# A minibinder for the bS18 alanine N-acetyltransferase

The target was the [ribosomal protein bS18]-alanine N-acetyltransferase of Pseudomonadota, an enzyme that acetylates the amino terminus of a ribosomal protein. The site spanned several strands and their neighbouring helices and loops, mixing aromatic, aliphatic and charged residues.

Target sequence: MARRPEEFTRAFSPERMMLSDISEVVALEQSVSPTPWSKTIFTDCLKAGYECWVLRSPEVFGYLIFASAAQESHLLNIAIHPDSQGRGFGSSFLEFAISLAAKEGADRLFLEVRPSNSSARALYQKKDFRFLGRRPNYYGRPAKEDALVLSLEFKPD

Starting binder, 87 residues: MKTVRASIVESYEKNKPMYISIRMLVDGEIFGARIELEEDKAKITIYKGNKEIASAEVPREEVEDEEKIEKVFEKNFGMKVIPSMKR

The predicted pose of the binder on its target:
Amino acid sequence: MARRPEEFTRAFSPERMMLSDISEVVALEQSVSPTPWSKTIFTDCLKAGYECWVLRSPEVFGYLIFASAAQESHLLNIAIHPDSQGRGFGSSFLEFAISLAAKEGADRLFLEVRPSNSSARALYQKKDFRFLGRRPNYYGRPAKEDALVLSLEFKPD
Amino acid sequence: MKTVRASIVESYEKNKPMYISIRMLVDGEIFGARIELEEDKAKITIYKGNKEIASAEVPREEVEDEEKIEKVFEKNFGMKVIPSMKR
């Protein structure tokens, strides 16, 4: 059935990232990260079969990358275009990742976050991520900053 | 020797053994590692996906930072780790 025109609203509809998305993903990464990933890192993640997802409407306005091994998942990157922030997309995309990691049988989902990234920290706290540890001087720019390591533990039903 | 791009994540629980999780990109395949920390030693387990494929036990001091972890992986597993996936 007909969908709402994208020019008036954006919908939460995750799709697998494709190589054709990479230029838009890199541009978005450069606009939201003080230490952006290179095109090569995004391409390598796709090649390796990591979970790489985008939000499109029709242009890319969000992306998510996580990897699973050793019964653990690691949220490596998540971003929403600044013009689309504050609308619940980040929360919905994180919930999507949590659900998929749990379905894949992970025991837990890890991430790192800058202490200075107040909005990301608030989101993770709301989703019941808990503090596990601190990596000293993990981030080098714009200033040296520790990484906070957070995890969400999954429970079998 | 395999060259490995990695994201190294250290986990710490108050007053409990810390462990380290590593997500690894090896020649288009998903590898992972866990380093379980005990008082004097560390147990390193290498996974391909979710299947354990190798392990080693080393003095705890040999995994106390990224540079030492890189040396341990090269020596014990023939993996040249490049921690290039920081965000």
């Amino acid at each position: 059935m007909a969908r709402r025109p994208e020019e008036f609203t954006r919908a939460f509809s995750p799709e697998r990232m494709m190589l054709s998305d990479i230029s838009e993903v890199v541009a978005l990464e450069q606009s939201v990260s003080p230490t952006p990933w290179s095109k090569t890192i995004f391409t390598d993640c796709l090649k390796a079969g990591y979970e790489c997802w985008v939000l499109r409407s029709p242009e890319v306005f969000g992306y998510l990358i996580f990897a699973s091994a050793a019964q653990e998942s690691h949220l490596l990157n998540i971003a929403i275009h600044p013009d689309s922030q504050g609308r619940g997309f980040g929360s919905s995309f994180l919930e999507f990742a949590i659900s998929l990691a749990a379905k894949e049988g992970a025991d837990r989902l890890f991430l790192e976050v800058r202490p200075s990234n107040s909005s990301a920290r608030a989101l993770y706290q709301k989703k019941d991520f808990r503090f596990l540890g601190r990596r000293p001087n993990y981030y080098g720019r714009p200033a040296k900053e520790d990484a906070l390591v957070l995890s969400l533990e999954f429970k079998p039903d | 020797m395999k060259t490995v791009r990695a994201s190294i994540v250290e986990s710490y629980e108050k007053n409990k053994p810390m462990y380290i999780s590593i997500r690894m990109l090896v020649d288009g395949e998903i590898f992972g590692a866990r380093i379980e920390l005990e008082e004097d030693k560390a147990k390193i387990t290498i996974y391909k996906g979710n299947k354990e494929i190798a392990s080693a036990e080393v003095p705890r001091e040999e995994v106390e930072d990224e540079e030492k972890i890189e040396k341990v992986f090269e020596k014990n597993f023939g993996m040249k780790v490049i921690p290039s996936m920081k965000r």

All structures and binding effects described here were predicted by computation, and none was measured. Each variant was made from and compared with the baseline, the best design up to that point. Mutations always refer to the binder.

## V9I

V9, in the binder's first strand, lay against target H74, E112 and V149. With isoleucine there, the binder was predicted to bind about as strongly. I9 touched target H74 and F110, apparently trading one set of contacts for another, and the baseline stood.

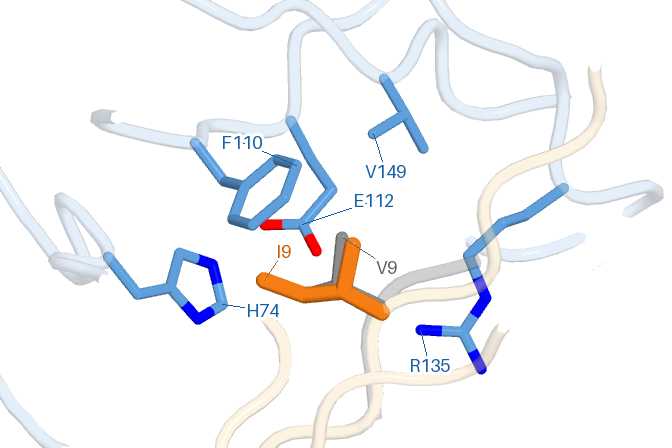
V9I near target H74, F110, E112 and V149, with the old side chain gray, the new one orange and target residues blue. These views use one predicted model apiece and draw its polar contacts as dashes; the description keeps to bonds found in a majority of the models.

## S21D

S21, in the second strand, hydrogen-bonded to target E72 and rested on F110. By prediction, the aspartate variant bound far less tightly than the baseline and was dropped. No reliable pose emerged, but a carboxylate would probably repel E72 and suit the aromatic ring poorly.

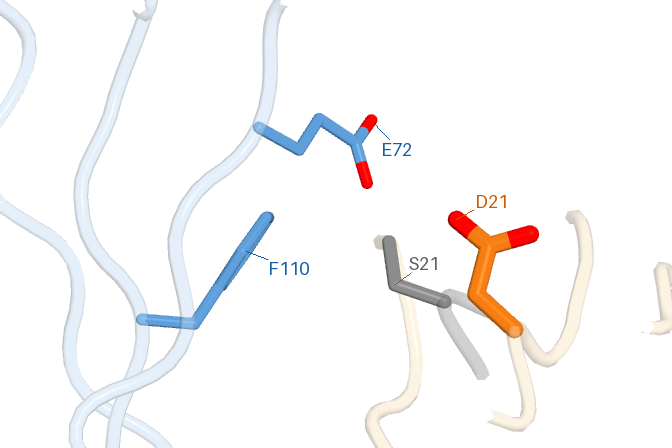
S21D beside target E72 and F110.

## Y19R

Y19, also in the second strand, leaned on target F110. Arginine seemed not to matter for modelled binding and was not kept. It formed a salt bridge with target E72 but approached the positive R108, so attraction and repulsion may have cancelled.

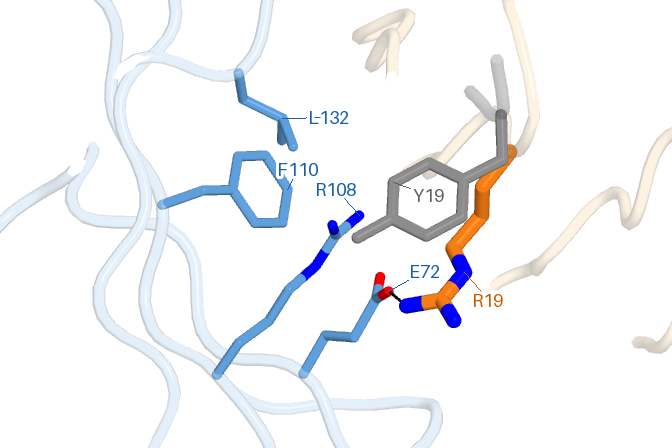
Y19R with target E72, R108 and F110.

## L25F

The binder's loop residue L25 touched target D44. Phenylalanine reduced predicted binding, and leucine stayed. The complex could not be modelled with confidence, leaving only the conjecture that the rigid ring was too bulky.

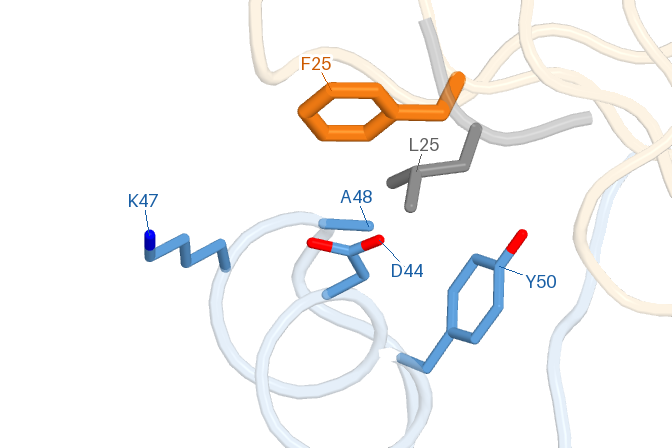
L25F near target D44, K47, A48 and Y50.

## S7N

S7, in the first strand, only grazed target H74, L76, E112 and Y138. For the asparagine variant, computed affinity held roughly steady, leaving the baseline unchanged. N7 hydrogen-bonded to target E112 and Y138, a gain perhaps offset by losses that included the backbone bond between binder Y12 and target L132.

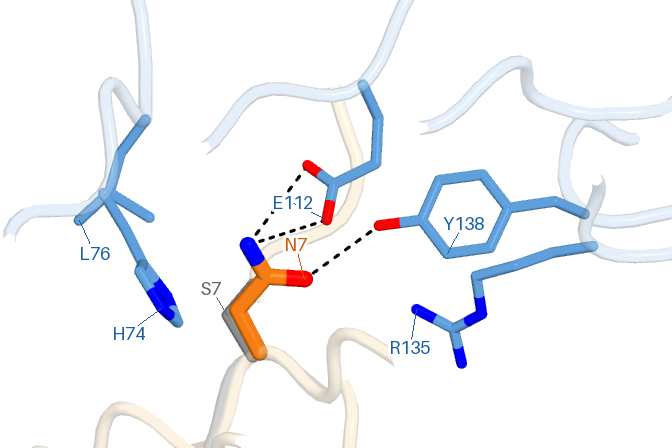
S7N among target H74, L76, E112 and Y138.

## S11V

S11, farther along that strand, contacted target L132. With valine, the predicted grip tightened greatly, and this variant became the baseline. V11 met both target F110 and L132, suggesting that a small, strand-favoring hydrocarbon suited this nonpolar patch better than a hydroxyl. Binder S7 and Y19 also gained hydrogen bonds to target H74 and E72, respectively.

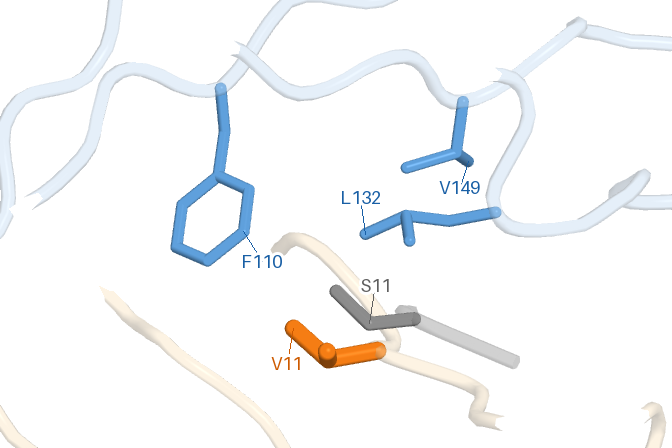
S11V beside target F110, L132 and V149.

## V9I, S84F and M85P

V9 now touched target H74 and F110. In the binder's tail, S84 brushed target I41, while M85 lay against W37 and bonded to it through the backbone. Given isoleucine, phenylalanine and proline, respectively, the binder was predicted to bind more strongly, and all three were carried forward.

I9 added target E112 and V149, F84 nestled among W37, I41 and L76, and P85 kept the W37 contacts while adding I41. Since V9I had been neutral earlier, hydrophobic burial by the tail was a plausible explanation, although no mutation could be credited separately.

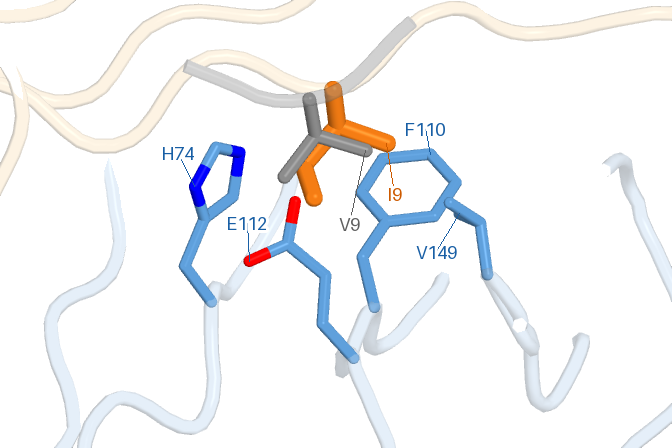
V9I with target H74, F110, E112 and V149.

## I8A

I8, in the first strand, hydrogen-bonded through its backbone to target R135. Taken alone, alanine gave a variant expected to bind less tightly, which was set aside. The bond survived, so local contacts did not explain the decline. Binder S7 and F84 lost some packing, perhaps because alanine supported the strand less well.

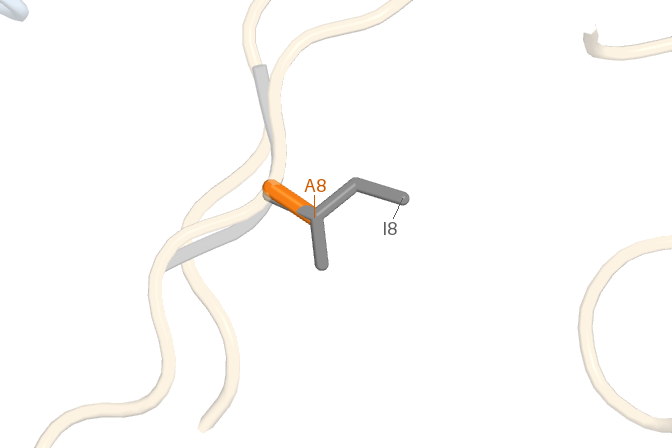
I8A, with no target residue near enough to be drawn.

## V11Y and G49Y

V11 sat against target F110 and L132, and binder G49, in a loop, shared a backbone hydrogen bond with target A70. Tyrosine at both positions seemed to hurt modelled binding severely, and neither was kept. Those contacts persisted, and Y11 even reached target R108 and R130, but binder G28 lost its backbone bond to target K47. Crowding at position 11 or strain from replacing a loop glycine could have been responsible.

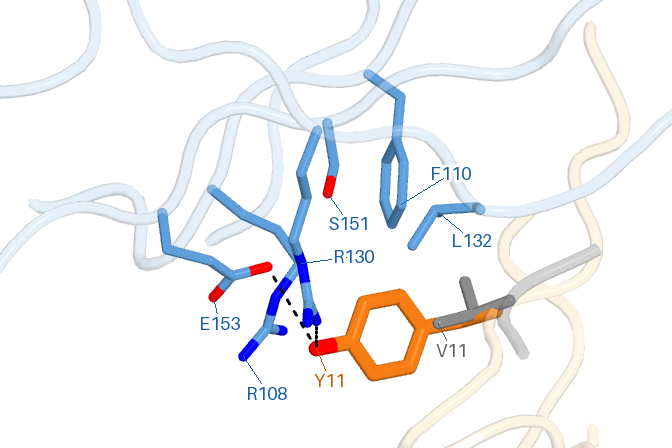
V11Y among target R108, F110, R130 and L132.

## R34P and R87A

R34, in the third strand, formed a salt bridge with target E72 near the like-charged R108. The binder's terminal R87 paired with target E29 and also engaged W37, N77 and R114. Proline and alanine together sharply reduced predicted binding, so both arginines stayed. Both salt bridges vanished, with P34 touching target A70 and A87 making only glancing contacts. Proline may also have disturbed the strand, but the effects could not be separated.

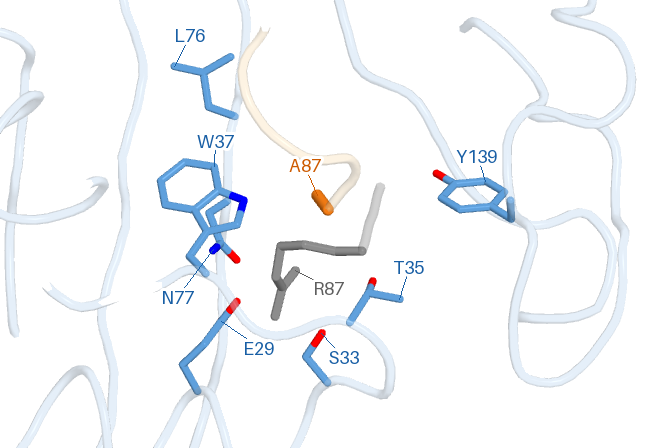
R87A near target E29, W37 and N77.

## R23I and G28K

R23, in the second strand, hydrogen-bonded to the target backbone at A67, A69 and E72 and lay against A67, A69 and H74. The binder's loop residue G28 shared a backbone bond with target K47. With isoleucine at 23 and lysine at 28, computed affinity improved, and the pair entered the baseline.

I23 fitted against target A67, S68, A69, S73 and H74, while K28 brought a like charge near K47. Binder F84 also reached target C45 and Y50. Better nonpolar packing may have outweighed the lost bonds, though neither mutation was tried alone.

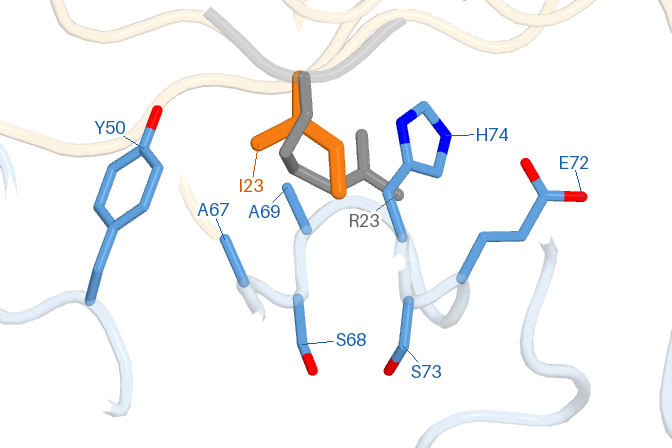
R23I with target A67, S68, A69, S73 and H74.

## I9P

I9 contacted target H74, F110 and E112. With proline, the predicted grip loosened, and isoleucine was retained. P9 made no lasting contact with the target. Valine and isoleucine both suit strands, whereas proline lacks a backbone NH and probably distorted this one.

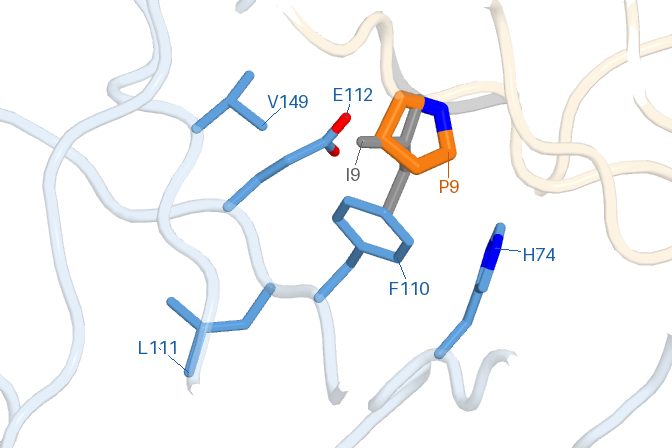
I9P near target H74, F110 and E112.

## R87L

R87 held target E29 by a salt bridge, touched W37 and N77, and hydrogen-bonded to N77 and R114. Ending in leucine instead, the binder was predicted to bind less strongly, so arginine remained. L87 preserved the packing and the backbone bond to R114 but lost the salt bridge and the N77 hydrogen bond, suggesting that bulk alone could not replace the charged group.

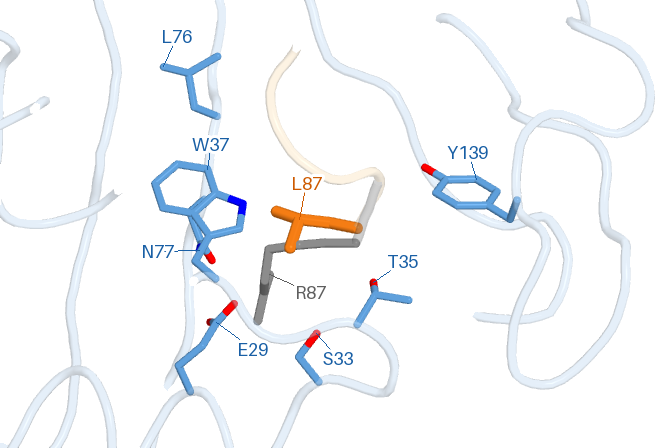
R87L beside target E29, W37 and N77.

## Y12L

Y12, in the first strand, rested on target L132, G133 and V149. The leucine variant was expected to bind about as tightly as the baseline and was not adopted. L12 still covered target L132 and G133, so the aromatic ring appeared dispensable.

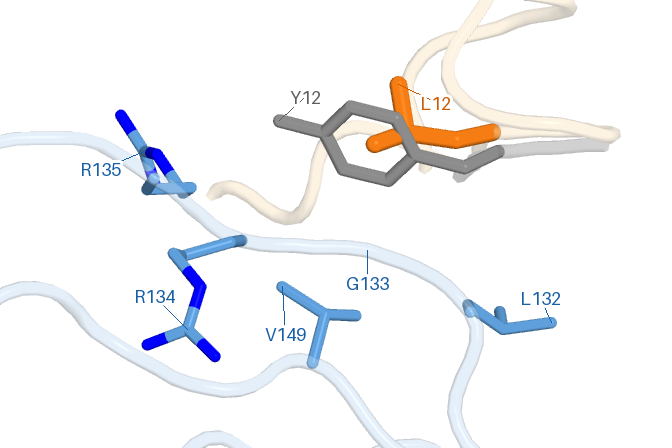
Y12L with target L132, G133 and V149.

## F84D

F84 lay among target W37, I41, C45, Y50 and L76. Aspartate seemed to hurt computed binding and was discarded. D84 merely skimmed L76, probably because a short, charged side chain could neither fill this hydrophobic patch nor readily shed its water.

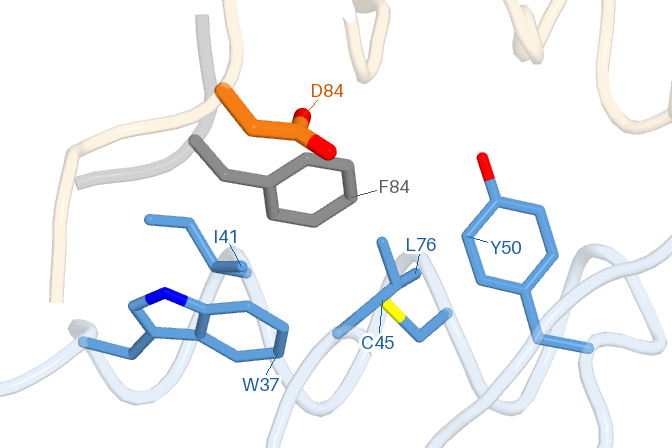
F84D amid target W37, I41, C45, Y50 and L76.

## M24L

M24, in the second strand, made only faint contact with target Y50. Leucine improved predicted binding and was kept. L24 hydrogen-bonded to Y50 through its backbone, while binder I23 and I30 gained contacts with target Y50 and G49, respectively. The side chain may therefore have acted indirectly, by settling the strand and adjoining loop.

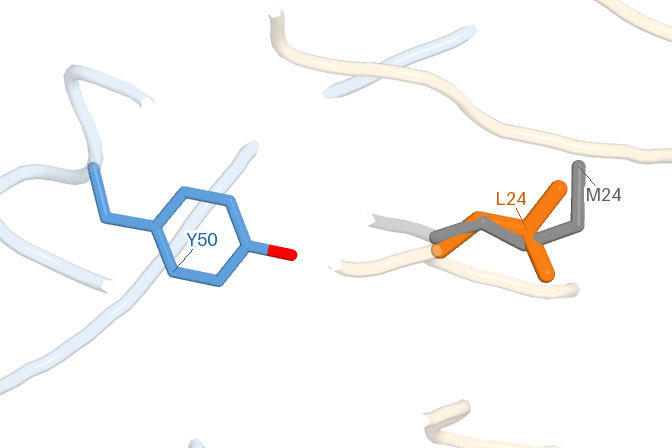
M24L beside target Y50.

## The final design

The best design carried V9I, S11V, R23I, M24L, G28K, S84F and M85P. Its predicted binding ranked far above that of the start, and its interface was modelled with confidence.

Final sequence: MKTVRASIIEVYEKNKPMYISIILLVDKEIFGARIELEEDKAKITIYKGNKEIASAEVPREEVEDEEKIEKVFEKNFGMKVIPFPKR

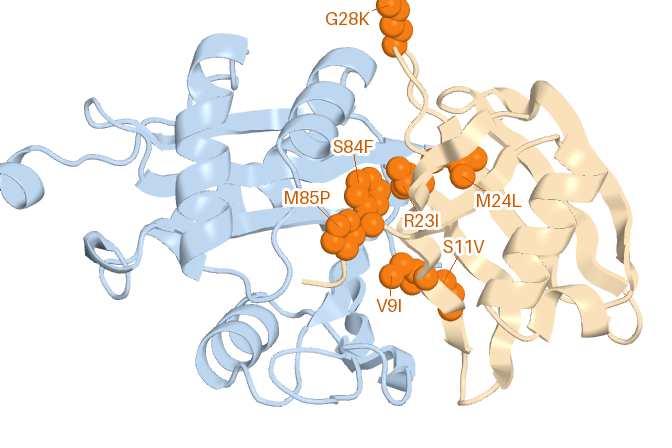
The whole final complex, with the target pale blue, the binder pale orange and side chains that differ from the start as orange spheres.

## What the target wanted from a binder

The predictions favored branched nonpolar side chains on the binder's strands: valine at 11 against target F110, valine or isoleucine at 9 near target H74, and leucine at 24. Isoleucine at 23 and proline at 85 were favored only as parts of combined changes. In the tail, the models preferred phenylalanine at 84 against target W37, I41 and L76, and arginine at 87 opposite target E29 and N77. They also favored keeping isoleucine at 8, leucine at 25 and a small neutral hydrogen-bond donor, serine, at 21 beside target E72. Binder positions 7, 12 and 19 each tolerated the substitution tried.

The predictions argued against aspartate at 21 or 84, proline at 9, alanine at 8, phenylalanine at 25 and loss of the terminal arginine. They also strongly disfavored V11Y with G49Y, and R34P with R87A.